Changing an antibody Fv against the sulfur carrier protein ThiS

The starting design was an antibody Fv of 240 residues that could not be placed with confidence on its target, the sulfur carrier protein ThiS from Fodinibius. Nothing was measured experimentally; all structures and binding effects are computational predictions.

Target sequence: MKLIVNGEQVKTETDTLEQLLHTFELEDAEKGVAVAVNDAVVTKDKWPDYQLDEQDRVEIIRATQGG

Starting design: VH: QVQLQESGPGLVKPSETLSLTCTVSGGSISEEFNYWGWIRQPPGKGLEWIGSISNRGTTYYNPSLKSRVTISVDTSKNQFSLKMNSMTAADTAVYYCARQDFIVFDDPDPQLSILFPYWGQGTLVTVSS VL: QSALTQPPSVSGAPGQRVAISCTGSSANVGAGYIVHWYQQLPRTAPKLLIYGNNRRSSGVPDRFSGSQSGTSASLVITGLQPEDEADYFCQSSRISTRTVVFGTGTKVTVL

Predicted structure:
């Protein structure tokens, strides 16, 4: 599967957003990390079940919580 | 607390290339998922975002300037830089570097936005023969 | 055109209320409903004043407030003080293109 992660093309064998984030060592380690897929924020509780598709745009960022 | 300081020449001749550097202190430019930006302000006028760069070197540019702008990072010096080709009198401005942050809102739907909580003091660049 | 539209200037006497509008001039970028505001005192860098439409940055007095409705945002200063004389800029963004747009700026004059 080919994805675009933070503007860079990434080839991965992973199927879910949580699996992808494991490759960046992020699933348990980071406060204040937000993830968007195709410009829509995906909350942490949805990461395990979020299925990625070919050419999905994934943004992994530090973010403050606004409300 | 993160501090940013611009450095570079205050005078550039028309058609030449501007080169500015921003030195970051009180934090590391190589910290993951952080972005760093350049913003300019012509005297007596408004602010214009030039572009931004991630700690990994991924760049995003203002479409109106993209053809002549290059932003880069040097993590070993804790710096990021701006090059702008083909300078004209219209490019005379105060140039700021800034840390680009993101903010997320969950209600009613999750949304992301970009903001700039920390700015350098700015450096005036004059384009003059 | 990619700038957010602001009035060039507003003025008020000390203690009065002034409001600064910020309206999208481009349907794609300026129509953002998440707006931030910056205060720029004379000869200084801009300083984040209001973020996320209505949240005050640390140290900002509660006489500054922000709101957003539709394609327009507003910064309100109540109890206007002489030190509020500055330029004020709104700013929005679009994550899909990482585009950042500033408003045209408003000079606040205290009479």
């Amino acid at each position: 599967m080919k994805l675009i992660v933070n503007g860079e093309q990434v080839k991965t064998e992973t199927d879910t957003l949580e699996q992808l984030l494991h490759t960046f060592e992020l699933e348990d380690a980071e406060k204040g990390v937000a993830v968007a897929v195709n410009d829509a924020v995906v909350t942490k509780d949805k990461w395990p079940d979020y299925q990625l598709d070919e050419q999905d745009r994934v943004e992994i960022i530090r973010a403050t919580q606004g409300g | 607390q993160v501090q940013l300081q611009e450095s570079g020449p205050g005078l550039v001749k028309p058609s030449e290339t501007l080169s500015l550097t921003c030195t970051v202190s009180g934090g590391s430019i190589s910290e993951e998922f952080n972005y760093w930006g350049w913003i300019r302000q012509p005297p007596g006028k408004g602010l214009e975002w030039i572009g931004s760069i991630s700690n990994r070197g991924t760049t995003y540019y203002n479409p109106s300037l993209k053809s002549r702008v290059t932003i880069s990072v040097d993590t070993s010096k804790n710096q990021f830089s701006l090059k702008m080709n083909s300078m004209t009198a219209a490019d005379t401005a105060v140039y700021y570097c800034a840390r680009q942050d993101f903010i997320v809102f969950d209600d009613p739907d999750p949304q992301l936005s970009i903001l700039f909580p920390y700015w350098g003091q700015g450096t005036l660049v004059t384009v003059s023969s | 055109q990619s700038a957010l539209t602001q009035p060039p200037s507003v003025s008020g006497a000390p203690g009065q209320r002034v409001a600064i509008s910020c309206t999208g001039s481009s349907a794609n970028v300026g129509a953002g409903y998440i707006v931030h505001w910056y205060q720029q005192l004379p000869r200084t860098a801009p300083k984040l004043l209001i973020y996320g439409n209505n949240r005050r940055s640390s140290g900002v007095p509660d006489r500054f407030s922000g709101s957003q409705s539709g394609t327009s945002a507003s910064l309100v200063i109540t109890g206007l003080q002489p030190e509020d004389e500055a330029d004020y800029f709104c700013q929005s963004s679009r994550i899909s293109t990482r585009t950042v747009v500033f408003g045209t700026g408003t000079k606040v004059t205290v009479l």

Numbering is sequential along each chain and follows no antibody scheme. Binder residues carry VH or VL, and all others belong to the target. Each candidate was made from the best design so far, called the parent sequence, and compared with it.

The first candidate changed E to Y at VH position 32, in CDR-H1, and F to Q at VH position 102, in CDR-H3. Against the parent sequence, it likely lost on binding. Neither design had a reliable placement, so there were no contacts to explain the loss, and both changes were dropped.

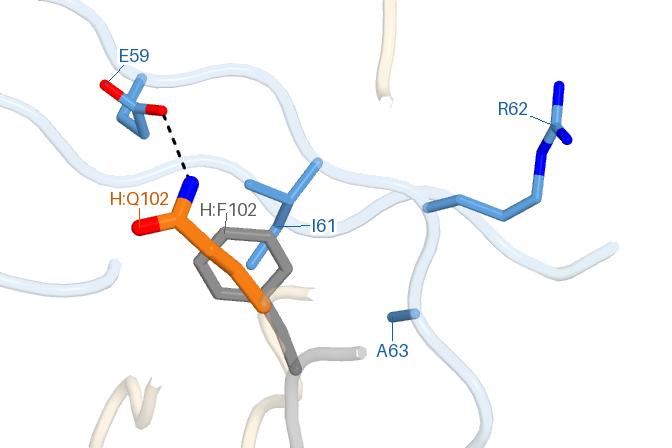
F to Q at VH position 102 near target E59, I61, R62 and A63, with the old side chain gray, the new one orange and target residues blue. The close-ups each come from a single predicted structure, whose polar contacts are dashed; some don't hold up in repeat predictions, and the text doesn't count them.

The second candidate changed V to Q at VH position 104, in CDR-H3. The predicted effect on affinity was beneficial. The binder now had a defined position, with VH Q104 resting against target V41 and forming backbone-to-backbone hydrogen bonds with T64 and G66, in the target's C-terminal tail. Valine has the same backbone groups, so glutamine may have helped indirectly, by suiting the loop's shape or surroundings. This candidate became the parent sequence.

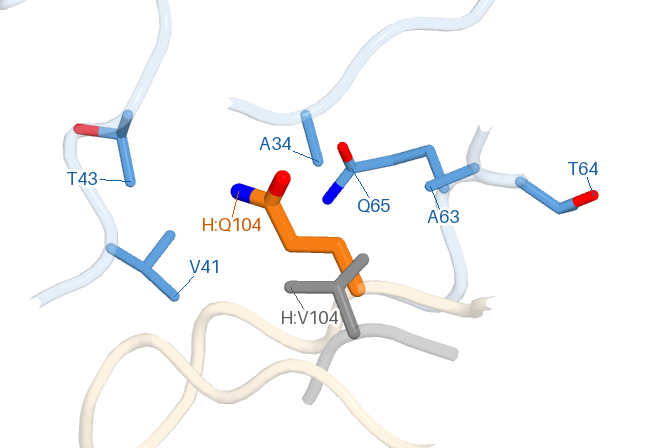
V to Q at VH position 104, with target V41, T43, T64 and Q65.

The third candidate changed I to F at VL position 95, in CDR-L3. Its predicted affinity rose far above that of the parent sequence. The isoleucine had made no lasting contact, whereas the phenylalanine lay against target A36, D39, V41 and I61. A broad, flat ring plausibly covered this largely nonpolar patch where a shorter side chain could not. Elsewhere, VH F33 met target V33, VH Y35 gained a hydrogen bond to E59, and VH R56 formed a salt bridge with E8. The change was carried forward.

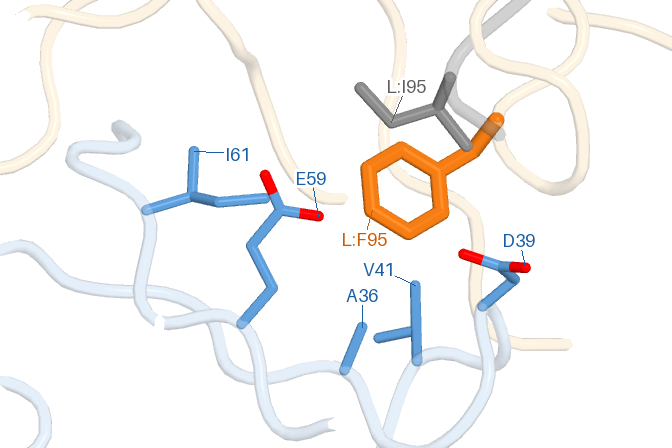
I to F at VL position 95, with target A36, D39, V41 and I61.

The fourth candidate combined Q to R at VH position 104 with S to I at VL position 96. Its modelled complex was likely looser than that of the parent sequence. VH R104 kept the backbone bonds to target T64 and G66 and added a hydrogen bond to Q65, while VL R55 gained one to the Q65 backbone. VL I96 only grazed D39, as the serine had. These contacts did not explain the loss, and neither change was kept.

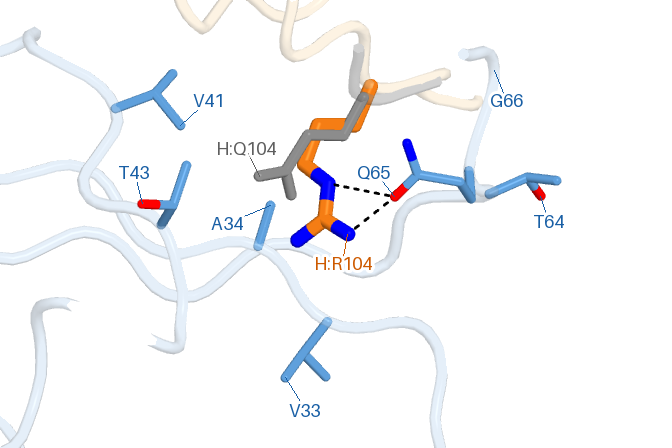
Q to R at VH position 104, with target V41, T64, Q65 and G66.

The fifth candidate changed F to G at VH position 102 and R to S at VL position 98. It was predicted to lose heavily to the parent sequence on binding. VH G102 made backbone bonds with target R62 and T64 but lacked the ring that had covered I61 and A63. VL S98 gave up the arginine's salt bridges to D39 and E59. The binder shifted, bringing CDR-H1 against target F24 and breaking the bonds from VH Y35 to E59 and from VH Q104 to T64. Lost packing and lost charge pairing could both have contributed, and the pair was discarded.

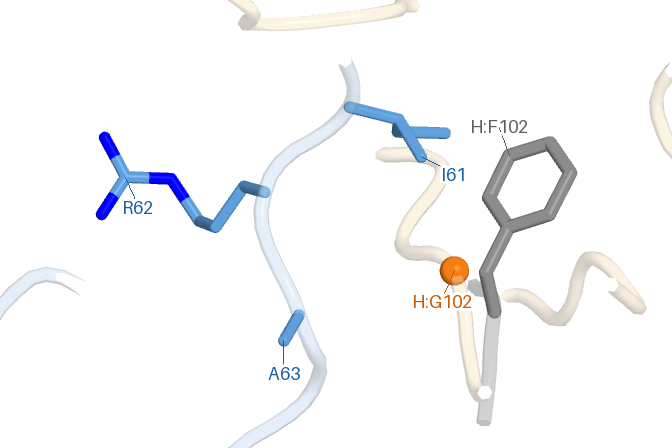
F to G at VH position 102, with target I61, R62 and A63.

The sixth candidate changed N to S at VH position 34, in CDR-H1. No real effect on affinity was expected. The asparagine had only brushed target R62, and the serine held no contact. Target R62 gained a salt bridge with VH E31 but also came near the like charge of VH R99, effects that may have offset each other. The parent sequence stayed as it was.

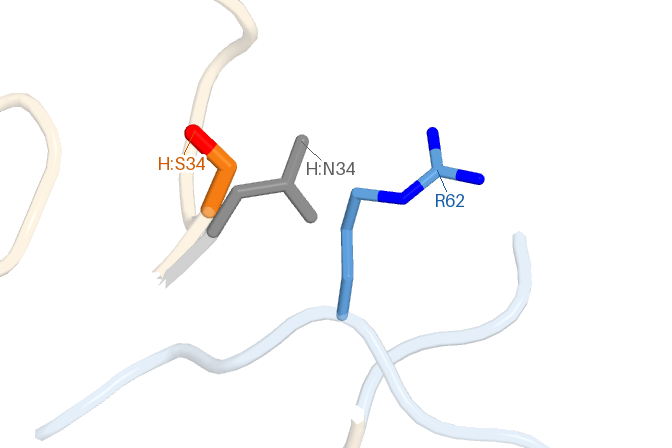
N to S at VH position 34, with target R62.

The seventh candidate changed F to R at VL position 95 and R to G at VL position 98. Its predicted affinity sank below that of the parent sequence. VL R95 formed a salt bridge with target E59, but the ring's packing was gone, as were the bridges from VL R98 to D39 and E59. Relocating the positive charge apparently did not make up for these combined losses, and the candidate was set aside.

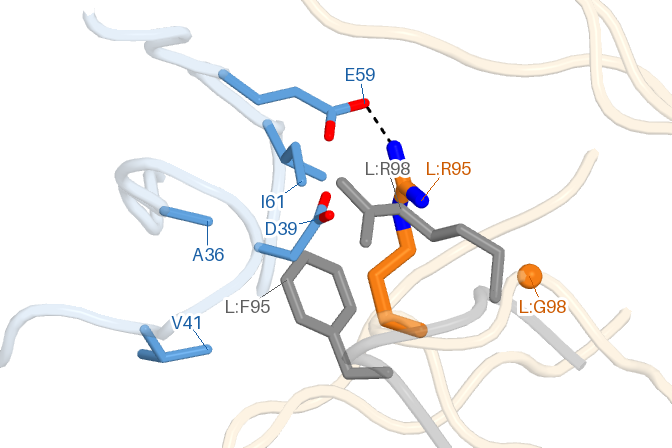
F to R at VL position 95 and R to G at VL position 98, with target A36, D39, V41, E59 and I61.

The eighth candidate changed F to T at VH position 105, in CDR-H3. The complex was predicted to be far looser than with the parent sequence. The phenylalanine had lain over target G66 and G67, while threonine scarcely reached G66. Glycine leaves its backbone exposed, which probably gave the ring a flat surface to rest on. VH Q104 gained a hydrogen bond to Q65, but VH F33 lost V33, VH Y35 lost E59 and VH D106 lost T43. The phenylalanine stayed.

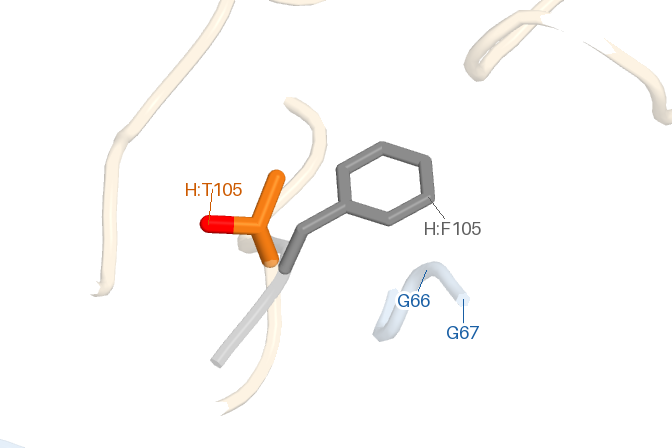
F to T at VH position 105, with target G66 and G67.

The ninth candidate changed F to V at VH position 105. Against the parent sequence, it likely lost on binding, by a smaller predicted margin than threonine. Valine too only skimmed target G66. VH E31 gained a salt bridge with R62, but packing was lost against V33, V41 and T43. Since a polar and a nonpolar replacement both fell short, the ring's size and shape seemed to matter beyond its hydrophobicity. The change was not kept.

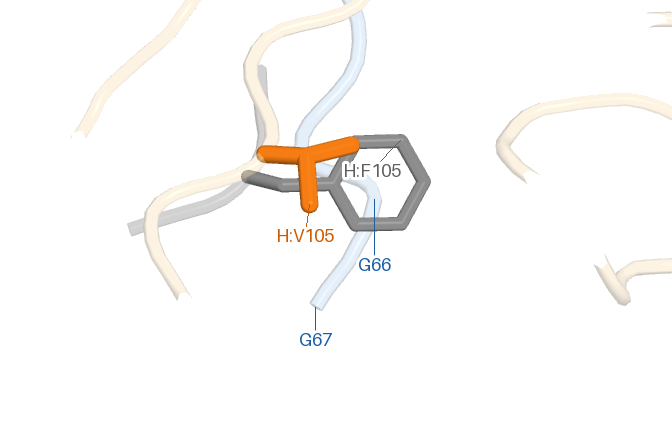
F to V at VH position 105, with target G66 and G67.

The tenth candidate paired D to L at VH position 106 with F to L at VL position 95. The computed effect on affinity was strongly detrimental. VH D106 had sat against target T43 and hydrogen bonded to Q65, and its replacement traded these for a backbone bond to G67. VL L95 retained only a glancing contact with D39 from the patch the ring had covered. That echoed the original isoleucine, though the loss could not be assigned to either change alone. Both were dropped.

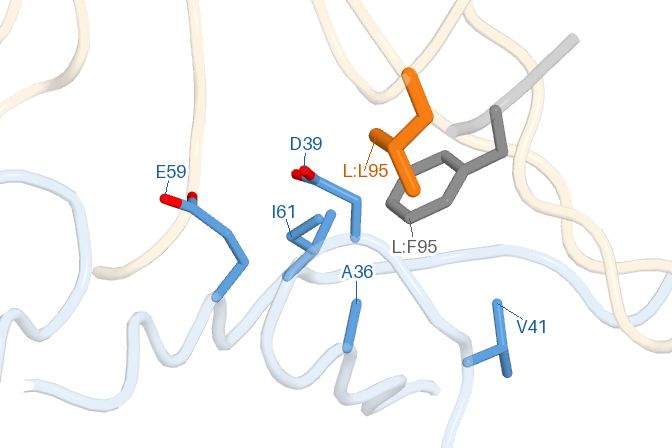
F to L at VL position 95, with target A36, D39, V41 and I61.

The eleventh candidate changed E to D at VH position 32 and R to K at VL position 55, in CDR-L2. Its predicted affinity stayed about level with that of the parent sequence. Either acid at VH position 32 only grazed target R62, and VL K55 hydrogen bonded to the backbone of G66, where arginine had packed. Both changes preserved charge at lightly engaged positions, which may explain the tie. Neither was carried forward.

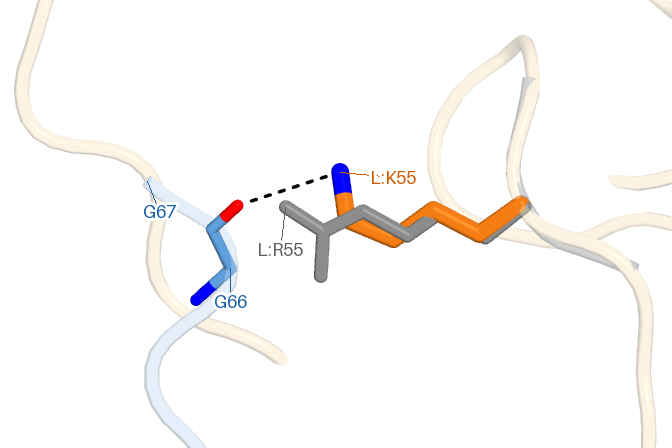
R to K at VL position 55, with target G66 and G67.

The twelfth candidate changed F to R at VH position 33 and F to V at VH position 102. The modelled complex was much looser than with the parent sequence. VH R33 still touched target I60, I61 and R62 but lost L26, V33 and the backbone bond to R62. VH V102 kept the phenylalanine's partners. Further away, VH Y35 lost E59, and VL F95 lost A36 and D39. The contacts suggested that a charge fitted poorly among the nonpolar neighbors of VH position 33, although the smaller valine may also have cost something. The parent sequence was retained.

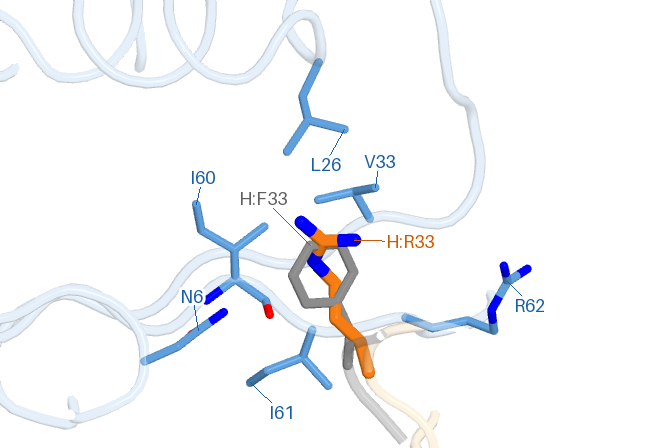
F to R at VH position 33, with target L26, V33, I60, I61 and R62.

The thirteenth candidate changed Q to Y at VH position 104. It was predicted to lose to the parent sequence on binding. Tyrosine kept the backbone bonds to target T64 and G66 and added packing against V41 and Q65. However, VH D106 lost its hold on T43 and Q65, and VH F33 left V33. The bulky ring may have won its contacts at a neighbor's expense, and glutamine stayed.

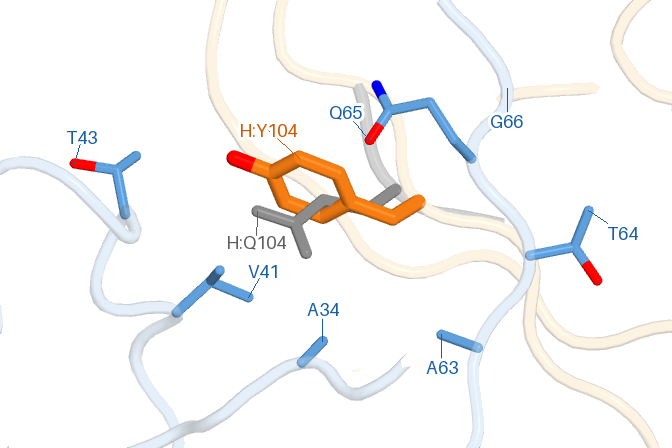
Q to Y at VH position 104, with target V41, T43, T64, Q65 and G66.

The fourteenth candidate changed Q to E at VH position 100, in CDR-H3, and T to P at VL position 97, in CDR-L3. The predicted effect on affinity was beneficial. Neither position held a contact with the target before or after. VL S96 settled against D39, while VH F33 lost V33, VH I103 lost G66 and VL F95 lost V41, so the contacts did not account for the gain. Proline may have stiffened its loop, or glutamate may have altered the local charge balance, but neither was tried alone. This candidate became the parent sequence.

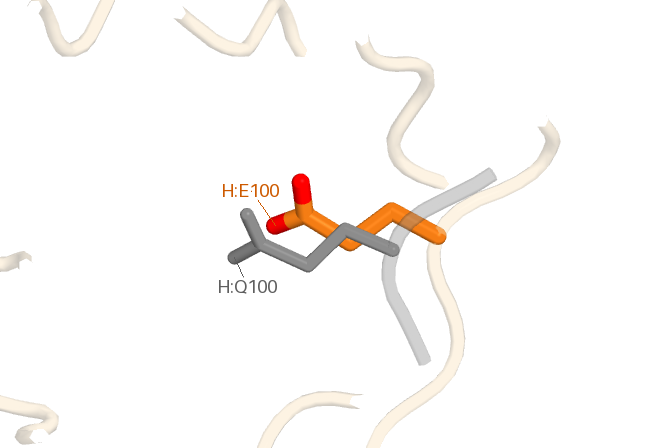
Q to E at VH position 100, with no target residue close enough to be drawn.

The fifteenth candidate changed F to L at VH position 33. Its predicted affinity fell below that of the parent sequence. The phenylalanine had nestled among target L26, I60, I61 and R62, with a backbone bond to R62, whereas leucine lay against N6. Although VH E32 and VH I103 gained contacts, VH Y35 lost I61, VH R56 lost E8 and VH Y60 lost E59. Being nonpolar was apparently not enough at this site, and the change was dropped.

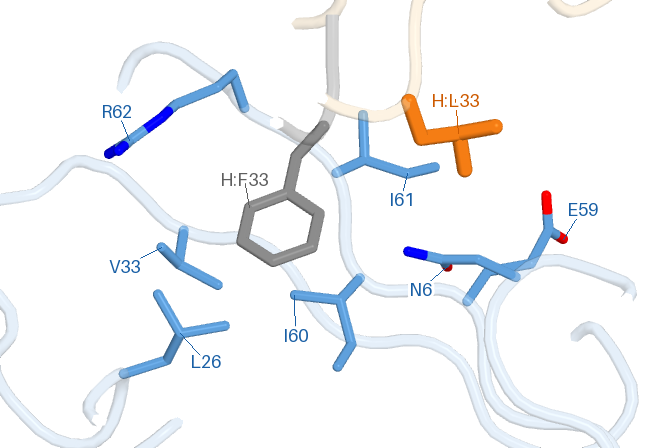
F to L at VH position 33, with target N6, L26, I60, I61 and R62.

The best design overall was the fourteenth candidate, which had a confidently modelled interface and was predicted to bind far better than the start. It carried V to Q at VH position 104, I to F at VL position 95, Q to E at VH position 100 and T to P at VL position 97.

Final design: VH: QVQLQESGPGLVKPSETLSLTCTVSGGSISEEFNYWGWIRQPPGKGLEWIGSISNRGTTYYNPSLKSRVTISVDTSKNQFSLKMNSMTAADTAVYYCAREDFIQFDDPDPQLSILFPYWGQGTLVTVSS VL: QSALTQPPSVSGAPGQRVAISCTGSSANVGAGYIVHWYQQLPRTAPKLLIYGNNRRSSGVPDRFSGSQSGTSASLVITGLQPEDEADYFCQSSRFSPRTVVFGTGTKVTVL

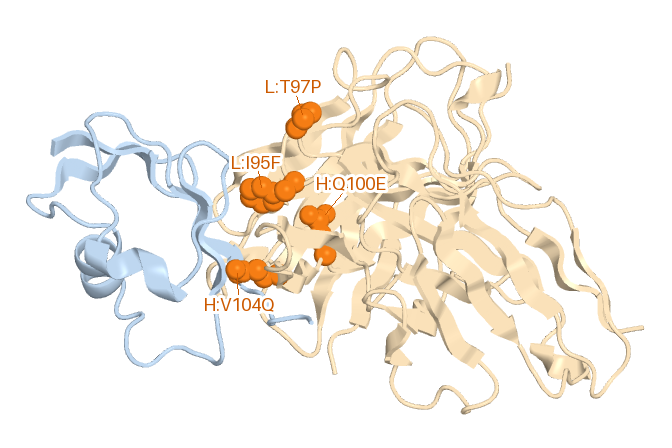
The whole final complex, with the target pale blue, the binder pale orange and the side chains that differ from the start as orange spheres.

Against this target, the predictions favored aromatic rings on the nonpolar strand surfaces and the glycine tail: VL F95 on target A36 and I61, VH F33 on L26 and I60 through R62, and VH F105 on G66. VH F102 covered I61 and A63, though it was never changed alone. Along the tail, they favored backbone hydrogen bonds from CDR-H3, with glutamine at VH position 104 and the neighboring VH D106 reaching T43 and Q65. Charged and polar partners completed the modelled interface, with VL R98, VH Y35 and VH Y60 at target E59, VH R56 at E8 and VH E31 at R62. VH E100 and VL P97 were favored as a pair, and conservative changes at VH positions 32 and 34 and VL position 55 made little difference. The predictions disfavored designs that replaced the rings with smaller or charged side chains, put a bulkier residue at VH position 104, or removed VL R98, although that removal was only tried alongside the loss of a ring.